An aspartate, exposed on a strand near a patch of isoleucines, is the most distinctive residue of this site on the mRNA interferase EndoA from Eubacteriales. The binder is a nanobody, numbered sequentially along its chain. All structures and binding effects here are computed, and however plausible, none has been measured.

Target: MEMELKKYDIVIADFGEDEFAGEQAGVRPCVIIQNNTGNKHSCTTIVMALTTKIKKLRQPTHFLLIPGSDNGLRQESMVLGECIRQISKERIIGKIGSVENTDDRSEIKRVYNANFGED

Starting nanobody: QVQLVESGGGLVQAGGSLKVSCAASGRTSSIEIVAWFRQAPGKEREFVSGIIRAGYISYADSVKGRFTISRDNTKNTVSLQMDSLKPEDTAVYYCAARERRTGSIRNERLYNYWGQGTQVTVSS

A model of the two together, with the target as the first chain:
């Protein structure tokens, strides 16, 4: 009964309770950033968390993702490039959409690179 | 201690529209997910659509773009608007609810409460 997951899918995941300050918690949307070979073969995936708490719009690891018919969001949500996490697929409740817009995909890559990549 | 009652089923021609509704009563504050499942004759029950307490919505691929799930919290009602109906949509439609947050929305085994179902028949 595993969901088929692809990079750029928007999924709802249960991150659990906030046991340590600063960690993302609760039921929230996230974007799949793991490559599709990993998504097919692993019991885990890699995500960037989204939040509706819109703060620090100019932080380089943040991208404000606008609701669209493709992504399934109903509110503006901040993609948090600093909140990268491996999660079990069992944390995933369901898929609500996928980022199809190429500009949005480029922005997601940019916020990932703001943390780790330069070139 | 949650009861679910479906309504709105019926007979409709292909290409038509129908709305089914699910009214919840009892201790509904513990419900995390409400979903619609359907079972066609001779087939296994399958997920159609679901809505999470926070408002996030998921659809089966076969109905995405044609079906719209909605929730009215003041009436404790979840509805499924079904447009562009096809004969393959013919089934008994079940409303289901669960308290568990974790686990696939499509996994019917995680749902605590079930309605009796409402028949939807789409003629060609």
């Amino acid at each position: 009964m595993e969901m088929e997951l692809k990079k750029y899918d928007i999924v709802i995941a249960d991150f659990g309770e906030d046991e340590f300050a600063g960690e993302q918690a609760g039921v929230r949307p996230c974007v799949i950033i793991q490559n599709n070979t990993g998504n097919k073969h692993s019991c885990t995936t890699i995500v960037m968390a989204l939040t509706t708490k819109i703060k620090k719009l100019r932080q380089p690891t943040h991208f404000l993702l606008i609701p669209g018919s493709d992504n399934g969001l109903r509110q503006e949500s901040m993609v948090l490039g600093e909140c990268i996490r491996q999660i079990s697929k069992e944390r995933i409740i369901g898929k609500i959409g996928s980022v199809e817009n190429t500009d949005d995909r480029s922005e997601i890559k940019r916020v990932y690179n703001a943390n780790f990549g330069e070139d | 201690q949650v009861q679910l009652v479906e309504s709105g089923g019926g007979l409709v021609q292909a290409g038509g529209s129908l709305k089914v509704s699910c009214a919840a009563s009892g201790r509904t504050s513990s419900i995390e997910i409400v979903a619609w499942f359907r079972q066609a004759p001779g087939k296994e029950r399958e997920f159609v659509s679901g809505i999470i307490r926070a408002g996030y919505i998921s659809y089966a691929d076969s109905v995405k773009g044609r079906f719209t799930i909605s929730r009215d919290n003041t009436k404790n009602t979840v509805s499924l608007q079904m447009d562009s109906l096809k004969p393959e949509d013919t089934a008994v439609y079940y409303c289901a609810a669960r308290e568990r947050r974790t686990g696939s929305i499509r996994n019917e085994r995680l749902y605590n409460y079930w309605g009796q179902g409402t028949q939807v028949t789409v003629s060609s």

In the starting model, CDR2 rests I52 on target I12 and I93, and Y56 on target I12, P29 and I96. The G55 backbone hydrogen-bonds to target R74, and S58 to the backbone of target K95. In CDR3, R101 forms a salt bridge with target D14, while I105 pairs backbones with target I93 and packs against it. Each design is compared with the baseline, the best so far, beginning with this nanobody.

What does I52V+I57P+S104V+I105L do?

Prediction: Affinity falls. No reliable binding arrangement emerges. Both I52 and I105 had leaned on target I93, and proline restricts the CDR2 backbone, but the cause cannot be assigned to one substitution.

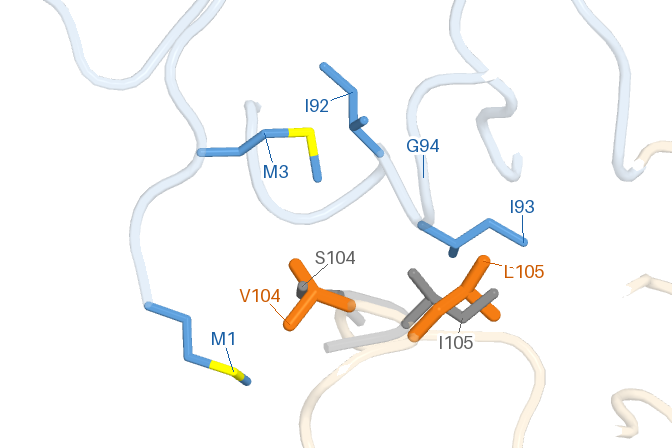
S104V and I105L near target M3, I92 and I93, with old side chains gray, new ones orange and target residues blue. Here and below, any dashes link polar atoms that lie close in one sampled model; a bond that most other predictions lack is treated as absent in the text.

What about I52T alone?

Prediction: This is a poorer binder, with no dependable placement. Threonine is smaller and more polar than isoleucine, so this baseline may rely on hydrophobic contact with target I12 and I93.

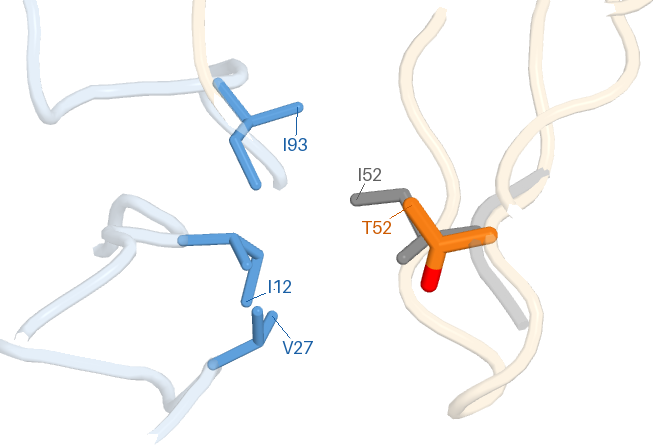
I52T laid onto the earlier pose, beside target I12, V27 and I93.

How does G55W+Y56V+R98H+G103R fare?

Prediction: The combination is harmful. Its docking is uncertain. Valine shortens the reach that Y56 had toward target I12, P29 and I96, and bulky residues replace glycines near target R74 and E90. Any of these could contribute.

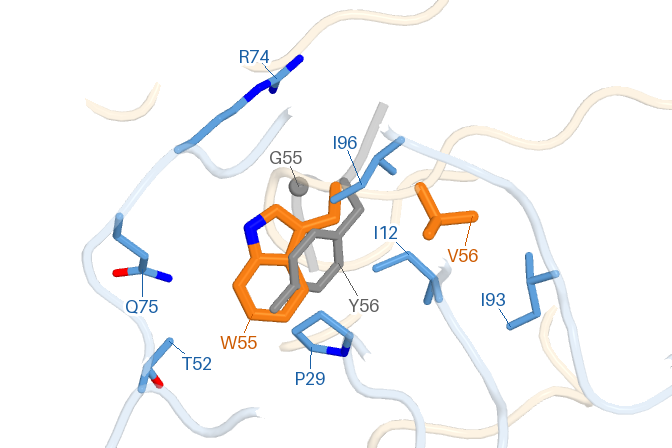
Y56V and G55W near target I12, P29, R74 and I96.

What follows from I57L+S58Y+T102S?

Prediction: Affinity rises, and this becomes the baseline. Position 58 trades its hydrogen bond for packing on target G94 and I96, while L57 only grazes target R74. S102 hydrogen-bonds to target D14, which threonine had merely brushed, and S104 pairs backbones with target I92. These gains may outweigh lost packing on target I93 and P29, though no single substitution can be credited.

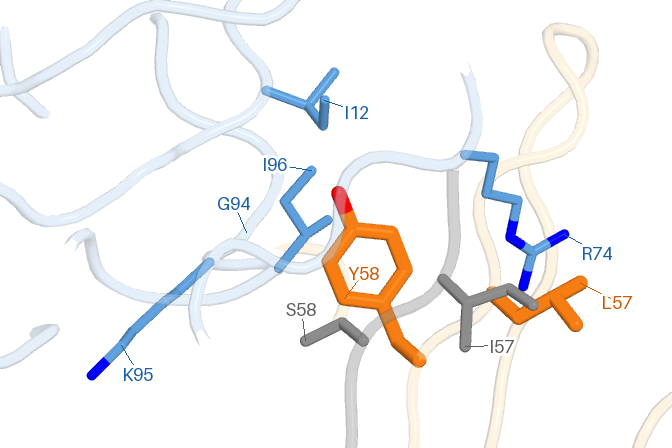
S58Y and I57L beside target R74, G94, K95 and I96.

What is the effect of G55S+S104A+I105T?

Prediction: The design is a poorer binder. It docks differently, losing the backbone bonds from positions 55, 104 and 105 to target R74, I92 and I93. T105 instead packs on target G94 and pairs with target K95, an apparently less favorable alignment along the strand.

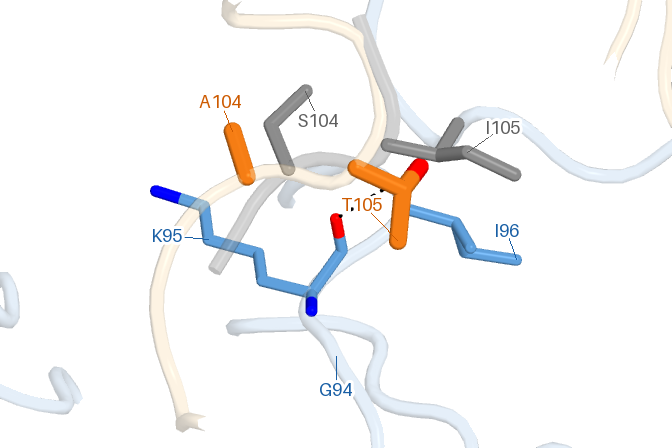
I105T and S104A near target G94, K95 and I96, with the old binder laid onto the new pose.

Where does I33T+S102G+I105L lead?

Prediction: Affinity falls sharply. No convincing complex forms. Glycine lacks the hydroxyl that bonded to target D14, and leucine may suit strand pairing with target I93 less than beta-branched isoleucine does. I33, in CDR1, had little contact to lose.

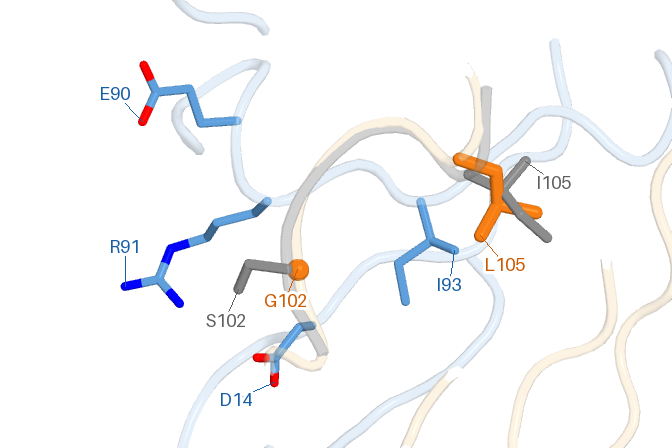
S102G and I105L near target D14, E90, R91 and I93.

How does Y56L compare?

Prediction: The substitution is harmful. Leucine still packs on target I12 but no longer on target I96, and neighboring G55 loses its bond to target R74. The broad tyrosine ring may help seat the whole loop.

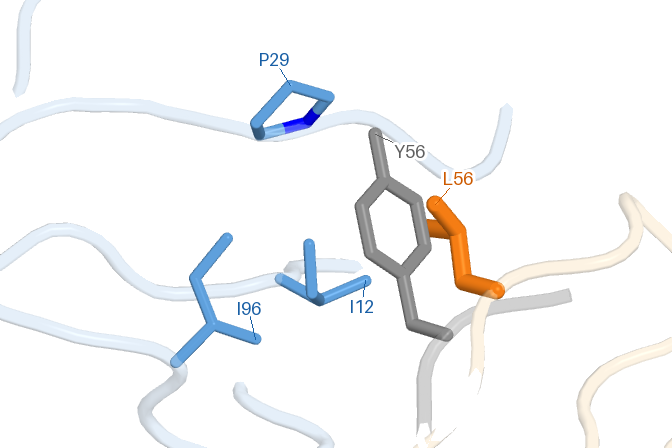
Y56L beside target I12, P29 and I96.

What happens with G55S+Y58M+G103V?

Prediction: This is a much poorer binder, without a trustworthy pose. Flexible methionine replaces the ring on target G94 and I96. Both glycines had offered backbone bonds, to target R74 and E90, and may need conformations that other residues adopt less easily.

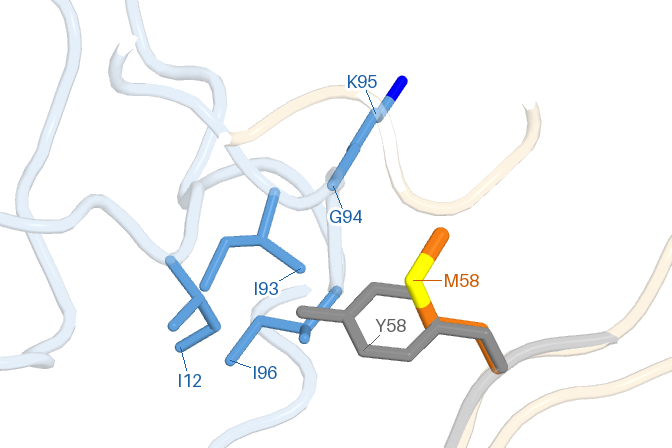
Y58M laid onto the earlier pose, near target I93, G94 and I96.

And with L57T+R100Q+R101Y?

Prediction: Affinity drops steeply. The nanobody finds no clear placement. L57 and R100 were marginal contacts, whereas R101 formed salt bridges with target D14 and E17. Tyrosine cannot supply that charge, making it the likeliest cause.

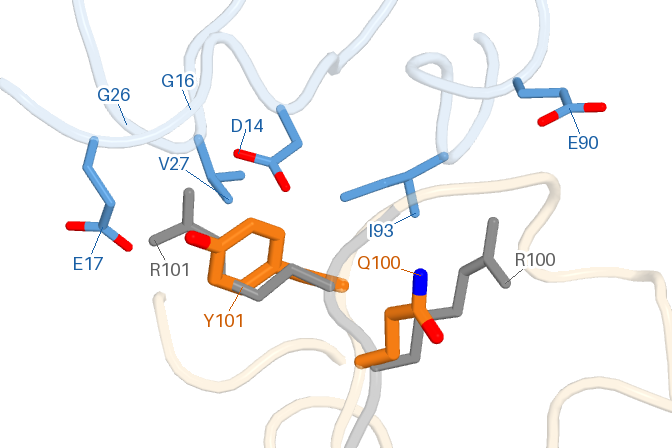
R101Y and R100Q laid onto the earlier pose, near target D14, E17 and E90.

What does R106M change?

Prediction: It is harmless but no improvement, so the baseline stays. Neither side chain touches the target consistently. Elsewhere, I52 regains target I93, and Y56 shifts from target I96 to P29.

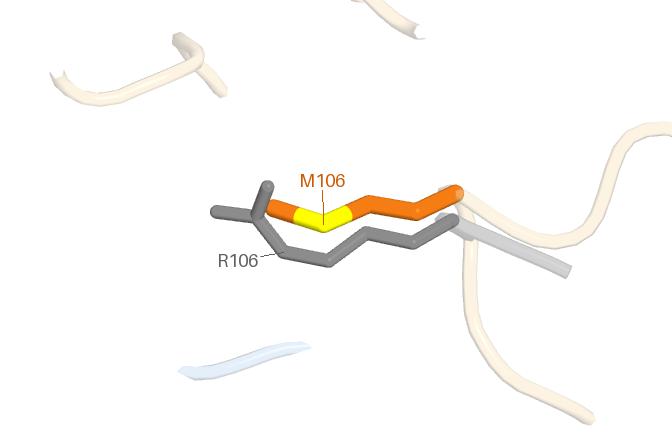
R106M, with no target residue close enough to be drawn.

What comes of Y58I?

Prediction: This is a much better binder and the new baseline. Position 58 now packs on target I93 and G94 rather than G94 and I96. I52 and I105 regain their packing on target I93, and Y56 moves from target I96 to P29. The compact hydrophobic side chain seems to let both loops close around target I93.

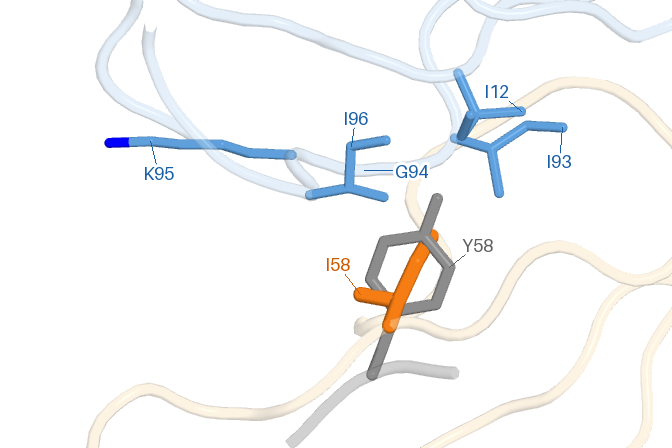
Y58I beside target I93, G94 and I96.

How does G103P perform?

Prediction: Affinity falls. Proline packs on target E90 but has no backbone NH to donate, and the backbone bond to that residue disappears. R101 also loses a bond to the backbone of target G16. New S102 packing on target D14 and R91 apparently does not compensate.

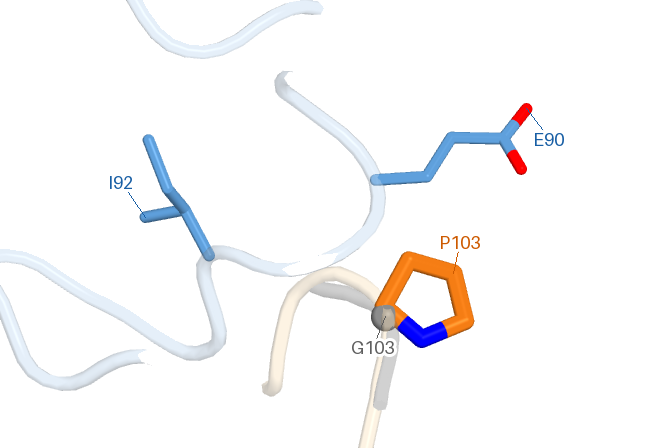
G103P beside target E90 and I92.

What results from E32R+I52T+A54E+R106M?

Prediction: The combination is helpful and is carried forward. E54 packs on target V27, which alanine only skimmed. M106 brushes target M1, R32 makes no lasting contact, and T52 gives up the packing on target I12 and I93. I52T was harmful alone in the starting nanobody, so its cost may depend on its neighbors or be outweighed here. The contacts do not fully explain the gain.

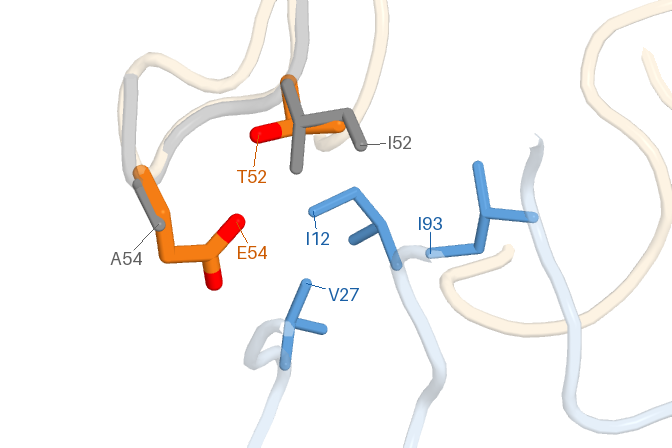
I52T and A54E near target I12, V27 and I93.

What does I58Y+S102K+S104L bring?

Prediction: Affinity falls a long way. Tyrosine spreads onto target I12 and I96, and L104 packs on target M3, yet I105 loses its packing on target I93. K102 forms a salt bridge with target D14 but sits near the like charge of target R91. Bonds from R101 to target G16 and from framework K64 to target I96 also vanish. Larger side chains may add contacts while unseating their neighbors.

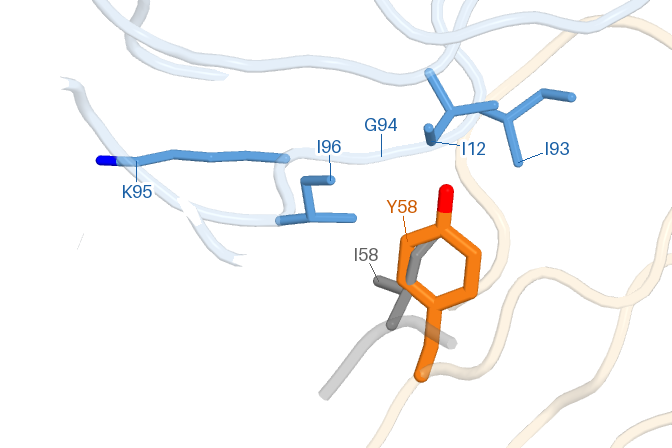
I58Y beside target I12, I93, G94 and I96.

How does L57W+R98T+R101L+G103L turn out?

Prediction: It is a far poorer binder. W57 keeps the packing on target R74, and T98 loses only a faint contact. L101 still touches target D14 but forfeits the salt bridges and the bond to target G16. L103 leaves target E90, and S102 stops bonding to target D14. The collapse of this polar network probably dominates.

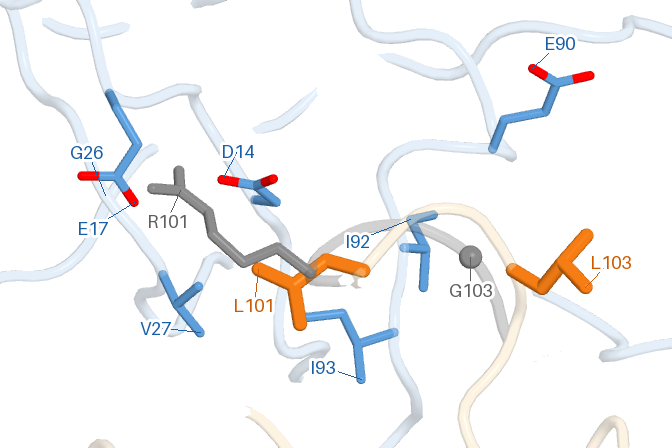
R101L and G103L near target D14, E17 and E90.

What is expected of L57Y+R101Y+M106L?

Prediction: The combination is harmful. Y57 stays on target R74 and L106 packs on target M1. Y101 packs on target D14, V27 and I93, but the salt bridges, the bond to target G16 and the S102 hydrogen bond are gone. Aromatic packing seems a poor substitute for charge pairing here.

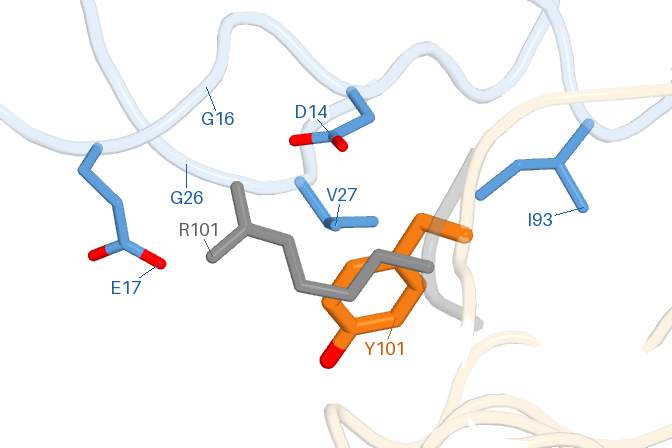
R101Y near target D14, E17, V27 and I93.

The best design overall carries E32R+I52T+A54E+I57L+S58I+T102S+R106M. It is a much better predicted binder than the starting nanobody, and its interface is modelled with confidence.

Final nanobody: QVQLVESGGGLVQAGGSLKVSCAASGRTSSIRIVAWFRQAPGKEREFVSGITREGYLIYADSVKGRFTISRDNTKNTVSLQMDSLKPEDTAVYYCAARERRSGSIMNERLYNYWGQGTQVTVSS

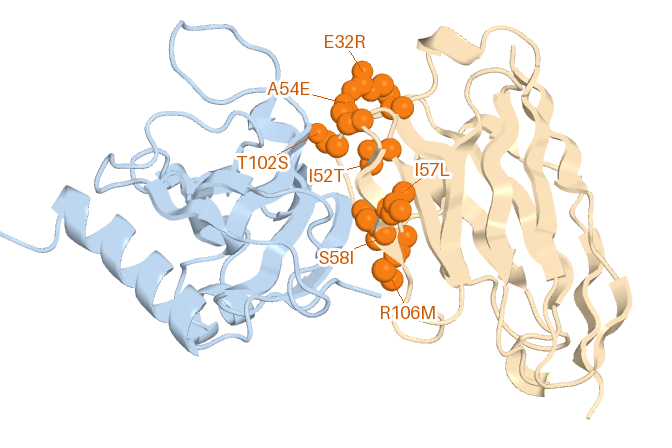
The whole final complex, with the target pale blue, the binder pale orange and side chains that differ from the start as orange spheres.

At the acidic part of the site, the predictions favor binder R101 pairing with target D14 and E17, supported by a small hydrogen-bonding S102. Beside them, they favor G103 and I105 making backbone bonds to target E90 and I93.

On the hydrophobic patch, they favor an aromatic Y56 over target I12, V27, R28 and P29, and a compact I58 joining I105 on target I93, the clearest gain from a single substitution. Binder G55 and L57 meet target R74, E54 rests on target V27, and K64 bonds to the backbone of target I96. Position 106 appears tolerant, while position 52 seems to depend on context.

The predictions argue against shrinking Y56, restoring a bulky ring at 58, removing the charge at 101, placing lysine at 102 near target R91, or replacing G55, G103 or I105. Several of these warnings rest on combined substitutions, so they are less certain than those for Y56L and G103P.